# Design review: a nanobody against an actinomycete diphosphokinase

The target, 2-amino-4-hydroxy-6-hydroxymethyldihydropteridine diphosphokinase from Actinomycetes: MTEPGHRDLLTRPPGTHVPFVLALGANLGEPLTTLRRAVADLRTAPGVGSLRVSPLARTAPVLAPGQAPQPDYLNAVVLGTTTLAPLALLELGRRLETAYHRRRAERWGARTLDVDVITVGDLVVDDPELTLPHPRAHLRAFVLAPWARTDPGAVLPGPDGGPVAELAARAADWDSLHWLGTDWLTGEVQGTAPARPAGGRP

The starting nanobody: QVQLQESGGGLVQPGGSLRLSCAASGFPVSALFLRWYRQAPGEEREFVAFIIGGFGSINYADSVKGRFTISRDNGKNTLYLQMNSLKPEDTAVYFCVANNFTINPSWGQGTQVTVSS

The site combined small helical alanines (A145, A148, A165, A169), charged residues (R149, R170, D175), the ring of W174, and a stretch running from L177 into a strand at H178 and W179. Numbering is sequential along each chain and follows no antibody scheme. Residues cited from 145 upward belong to the target, and all others to the binder. Every structure and binding outcome here was computed, not measured.

## 1. F101L

With F101L, the binder was predicted to grip the target far worse than the starting design. In CDR3, F101 had nestled among A145, A148, R149, A165, A168 and W174, its backbone hydrogen-bonding to R149 and W179. The mutant could not be placed reliably, suggesting that this design depended on the large ring to fill that mostly nonpolar pocket.

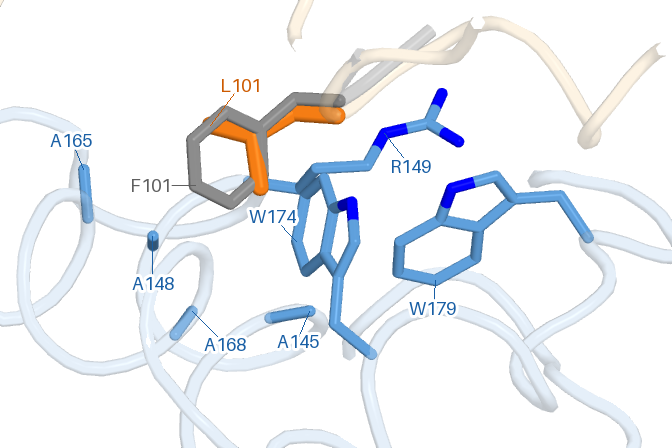
F101L beside target residues including A145, R149 and W174, with the old side chain gray, the new one orange and the target blue. In every panel, a dashed line is a polar contact in that particular model; the text goes by what most predictions agree on, which may be fewer bonds.

## 2. R35F/F55Y/N100M

The R35F/F55Y/N100M mutant, modelled with the target, seemed a much weaker binder and had no dependable pose. R35 in CDR1 had formed a salt bridge with D175 and a hydrogen bond to the A169 backbone, neither of which phenylalanine can supply. That was a plausible cause, although the swaps at F55, against the A165–A169 helix, and at the peripheral N100 may have contributed.

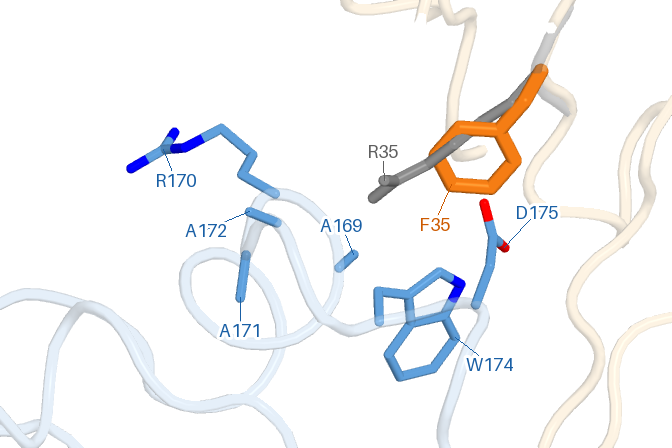
R35F laid onto the earlier pose, near A169, W174 and D175.

## 3. F33T/N99S/N100M

The computed binding call for F33T/N99S/N100M was a large loss. F33 in CDR1 had rested against A169 and W174, while N99 in CDR3 hydrogen-bonded to W174. Shortening both may have left the tryptophan poorly covered, but the pose was uncertain and no single swap could be blamed.

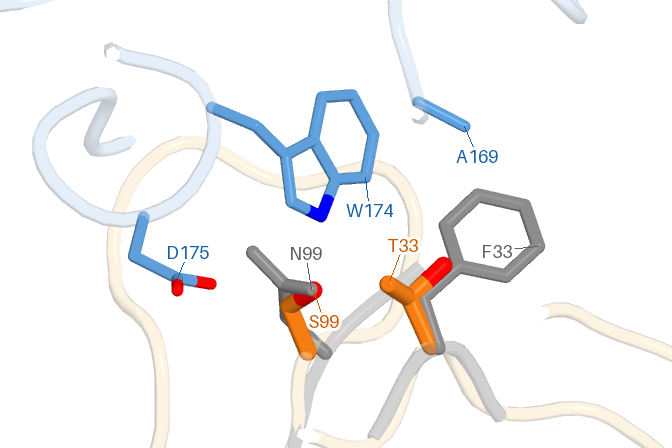
F33T and N99S superimposed on the earlier pose, with A169, W174 and D175.

## 4. P105D

Compared with the current lead, the binder carrying P105D showed a steep loss of predicted affinity. P105 in CDR3 had lain against D175. No trustworthy complex emerged, but aspartate would probably bring like charges together while removing proline's restraint on the loop.

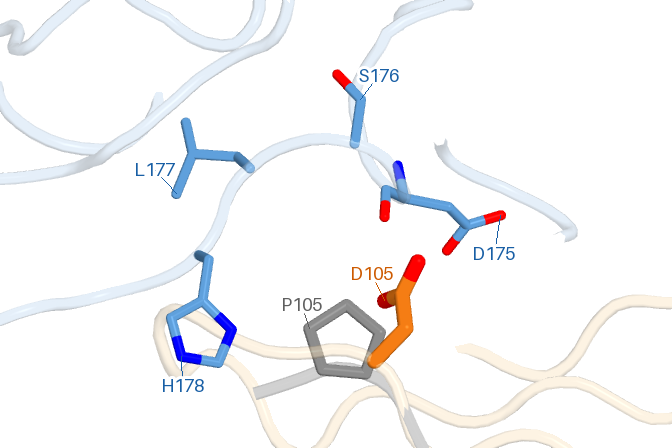
P105D laid onto the earlier pose, alongside target residues D175 to H178.

## 5. V97P

Once V97P was introduced, the binder was expected to bind far more loosely. V97 had touched D175 from the base of CDR3, and the mutant found no settled position. Proline lacks a backbone NH and may have distorted the strand leading into the loop.

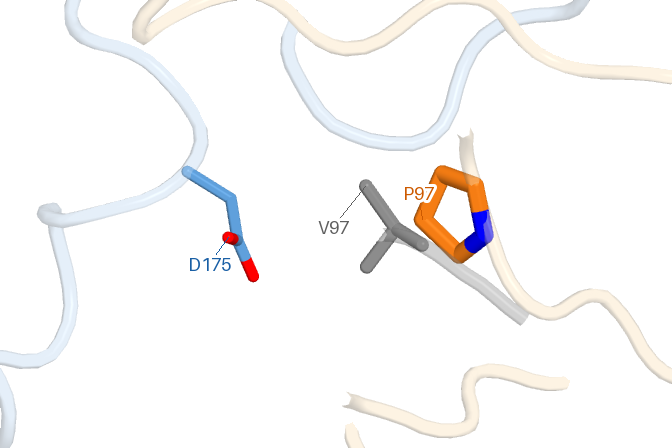
V97P superimposed on the earlier pose, next to D175.

## 6. F101E/N104H/P105T

With F101E/N104H/P105T, the predicted grip was much worse and the pose unresolved. The swaps put a charge in place of the pocket-filling ring, replaced an asparagine that hydrogen-bonded to H178 and the W179 backbone, and removed the proline beside D175. Burying glutamate was probably costly, though its effect was not isolated.

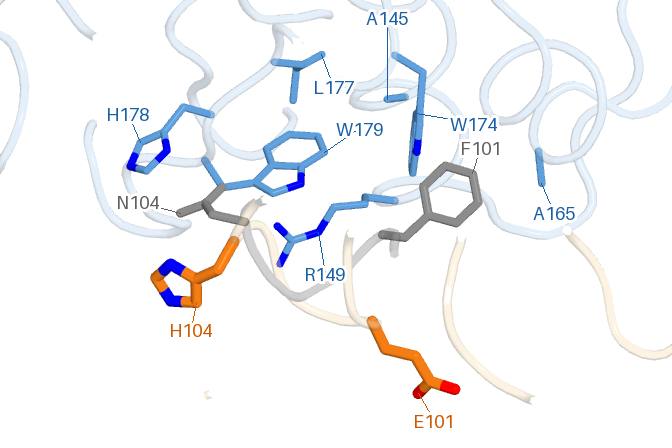
F101E and N104H laid onto the earlier pose, near R149, W174, H178 and W179.

## 7. F55M

Modelled in complex, the F55M mutant appeared to be a weaker binder. F55 in CDR2 had covered A165, E166 and A169. Flexible methionine may have matched that helix face less well than a flat ring, although no reliable pose was available to show it.

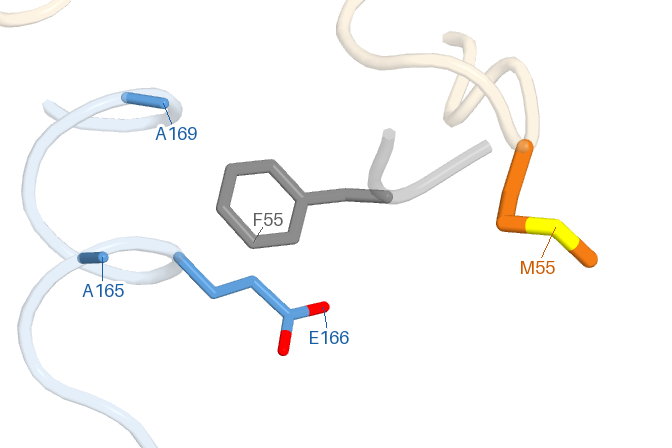
F55M superimposed on the earlier pose, with A165, E166 and A169.

## 8. F55Y

The predicted binding call for F55Y was a loss. Tyrosine kept the ring that had met the helix, yet the mutant's placement was doubtful. Together with F55M, this suggested a preference for a ring without a polar tip. The starting design remained the current lead.

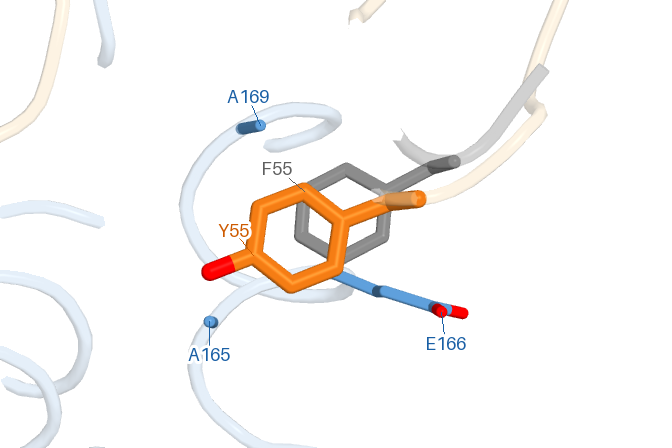
F55Y beside A165, E166 and A169.

## 9. T102F

Relative to the current lead, the binder carrying T102F gained predicted affinity. Threonine at this CDR3 position had only grazed R149, whereas phenylalanine packed against it, probably because a ring offers arginine a broad surface to lie on. N99 also acquired a hydrogen bond to D175. T102F was carried forward.

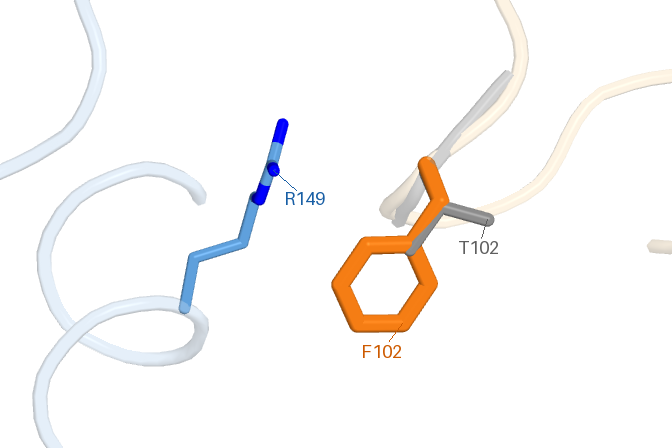
T102F next to R149.

## 10. F101L with F102 present

Once F101L was added to the T102F lead, the binder was predicted to hold the target far more loosely. Leucine still met A145, A148, R149 and W174 and kept the backbone bond to W179, but it no longer reached A165 or A168. Its backbone bond to R149 disappeared, as did the bond from N99 to D175. This design apparently still needed the fuller pocket.

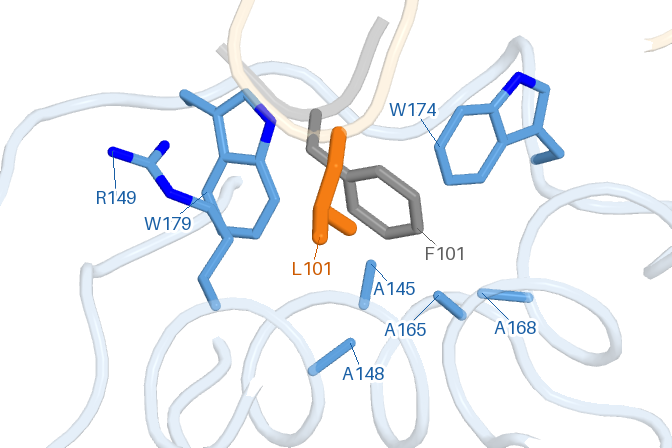
F101L with A145, A148, R149, A165, A168, W174 and W179.

## 11. N99R

With N99R, the binder was computed to grip the target far better. Asparagine had hydrogen-bonded to W174 and D175. Arginine instead bonded to the backbone of W174 and L177 and lay against both residues, its length and hydrogen-bond donors probably suiting the carbonyls there. Nearby, P105 gained contact with H178, while N104 lost its hydrogen bond to that histidine. N99R joined T102F in the current lead.

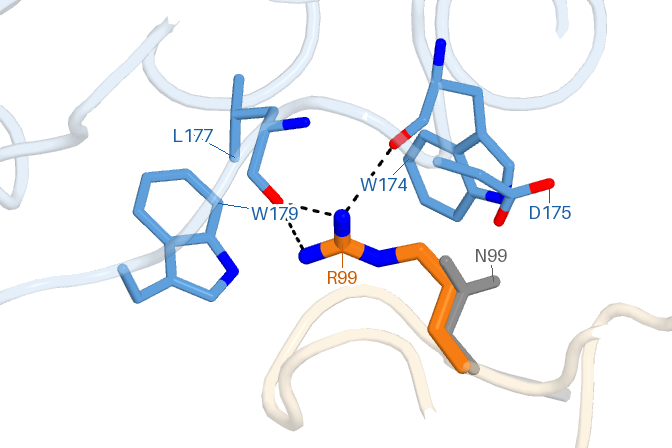
N99R among W174, D175, L177 and W179.

## 12. I52M/R99F/I103F

The modelled I52M/R99F/I103F mutant seemed a far weaker binder, with no convincing docked arrangement. I52 and I103 had only brushed A169 and W179, respectively. Losing the hydrogen bonds from R99 to the target backbone was the likeliest explanation, but harm from the other swaps could not be excluded.

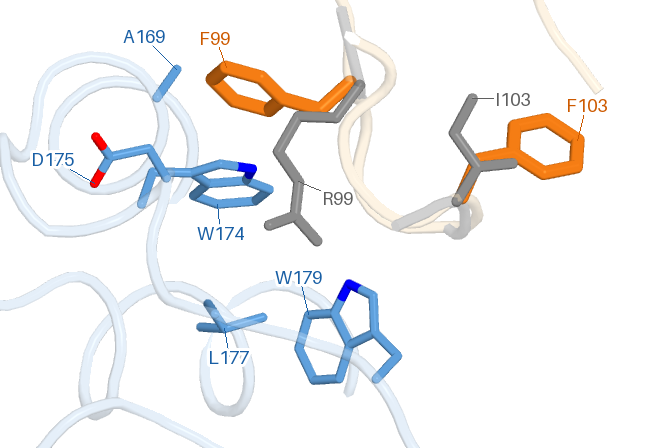
R99F and I103F near target residues including W174, L177 and W179.

## 13. F101L with R99 and F102 present

The computed binding call for F101L on this background was essentially no change. Leucine again gave up A165 and A168 while retaining the rest of the pocket and the backbone bond to W179. Since this mutant differed from mutant 10 only by N99R, anchoring by arginine probably made the ring dispensable. The current lead kept F101.

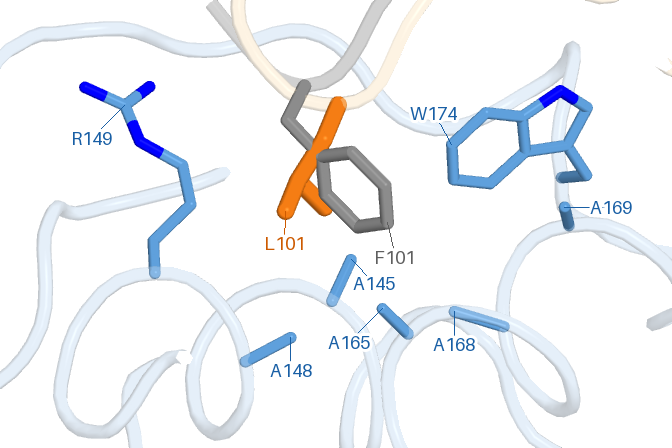
F101L amid target residues including A145, A148, A165, A168 and W174.

## 14. P105A

Against the current lead, the binder carrying P105A lost predicted affinity. Alanine still touched D175 but no longer reached H178, and the return of the hydrogen bond from N104 to H178 did not compensate. As with P105D, proline's shape and stiffness may both have been missed.

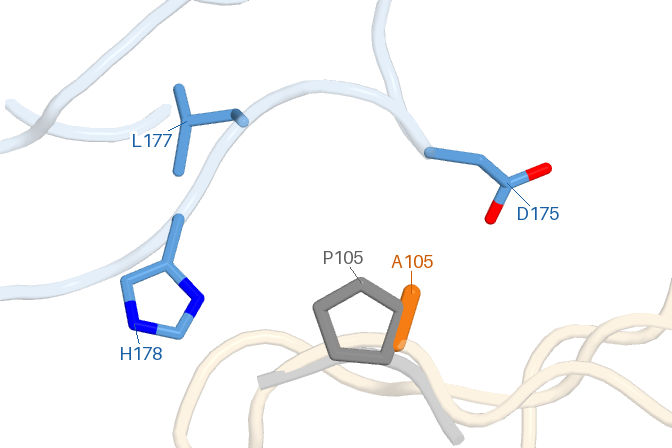
P105A beside D175, L177 and H178.

## 15. F102D

Once F102D was made, the binder was expected to bind more loosely. Aspartate formed a salt bridge with R149 where the ring had packed. An exposed ion pair competes with water, which may explain why charge matching was worth less than aromatic contact. F102 stayed.

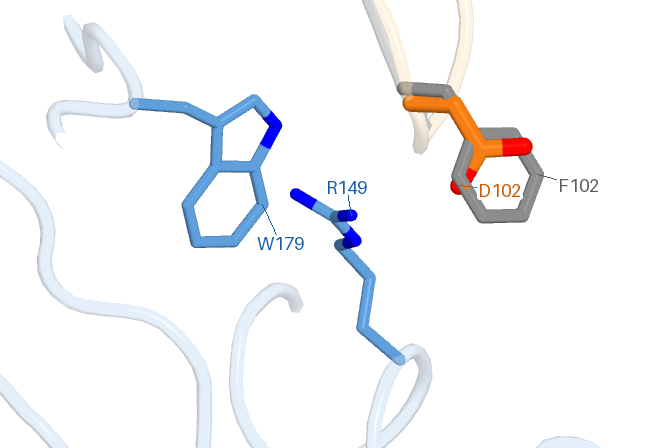
F102D with R149 and W179.

## 16. G54S

With G54S, the binder's predicted grip was about the same. Neither glycine nor serine at this CDR2 position made lasting contact with the target, and the current lead was unchanged.

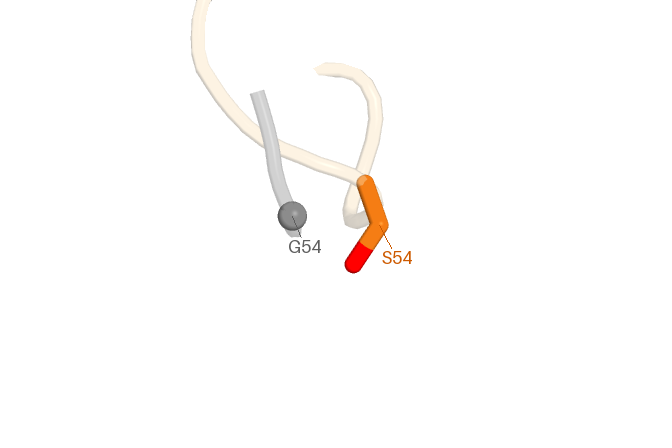
G54S, with no target residue near enough to be drawn.

## 17. F33H/G54S/F101L

The F33H/G54S/F101L mutant, modelled with the target, appeared to be a stronger binder. H33 met A169 and W174 as phenylalanine had, S54 made no steady contact, and L101 again covered less of the pocket, so these contacts did not explain the gain. G54S and F101L had each been neutral on this lead, which hinted at F33H or a combined effect, but F33H was never tested alone. All three swaps were kept.

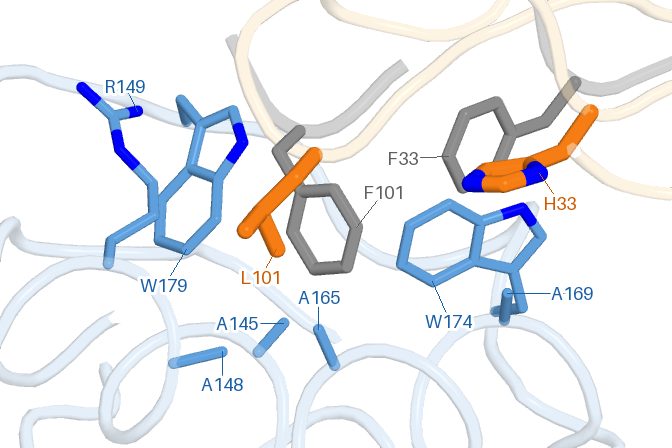
F101L and F33H near target residues including A145, R149, A169 and W174.

## The final design and the target's preferences

The best design overall, F33H/G54S/N99R/F101L/T102F, had a confidently modelled interface and was predicted to bind far better than the start.

Its sequence: QVQLQESGGGLVQPGGSLRLSCAASGFPVSALHLRWYRQAPGEEREFVAFIIGSFGSINYADSVKGRFTISRDNGKNTLYLQMNSLKPEDTAVYFCVARNLFINPSWGQGTQVTVSS

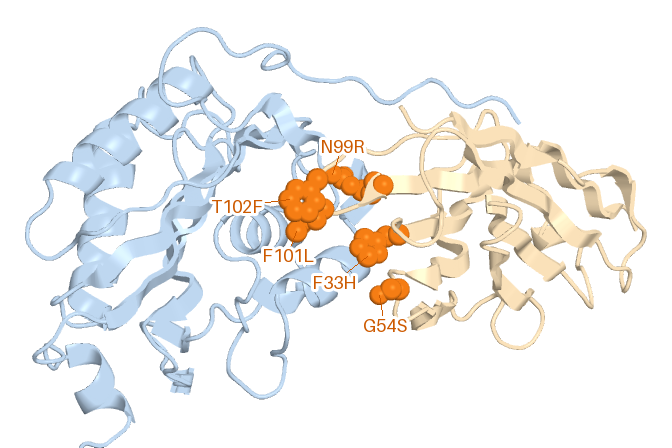
The whole final complex, with the target pale blue, the binder pale orange and side chains that differ from the start as orange spheres.

The predictions favored a binder anchored along the target's W174–W179 stretch. The clearest preferences were arginine at binder position 99, reaching the W174 and L177 backbone, and phenylalanine at 102, lying against R149. The pocket at 101 suited a hydrophobic side chain, with leucine tolerated only once R99 was present. Proline was preferred at 105, and either phenylalanine or histidine served at 33.

The final model also held D175 through a salt bridge from R35, a hydrogen bond from Y37 and contact with V97, while N104 bonded to the W179 backbone. Of these positions, only 97 was tested alone. Phenylalanine was favored at 55 in the starting design, although it was not among the final contacts.

The predictions argued against aspartate at 102 or 105, proline at 97, and combinations that stripped the hydrogen-bonding arginines from 35 or 99 or put a charge into the pocket at 101.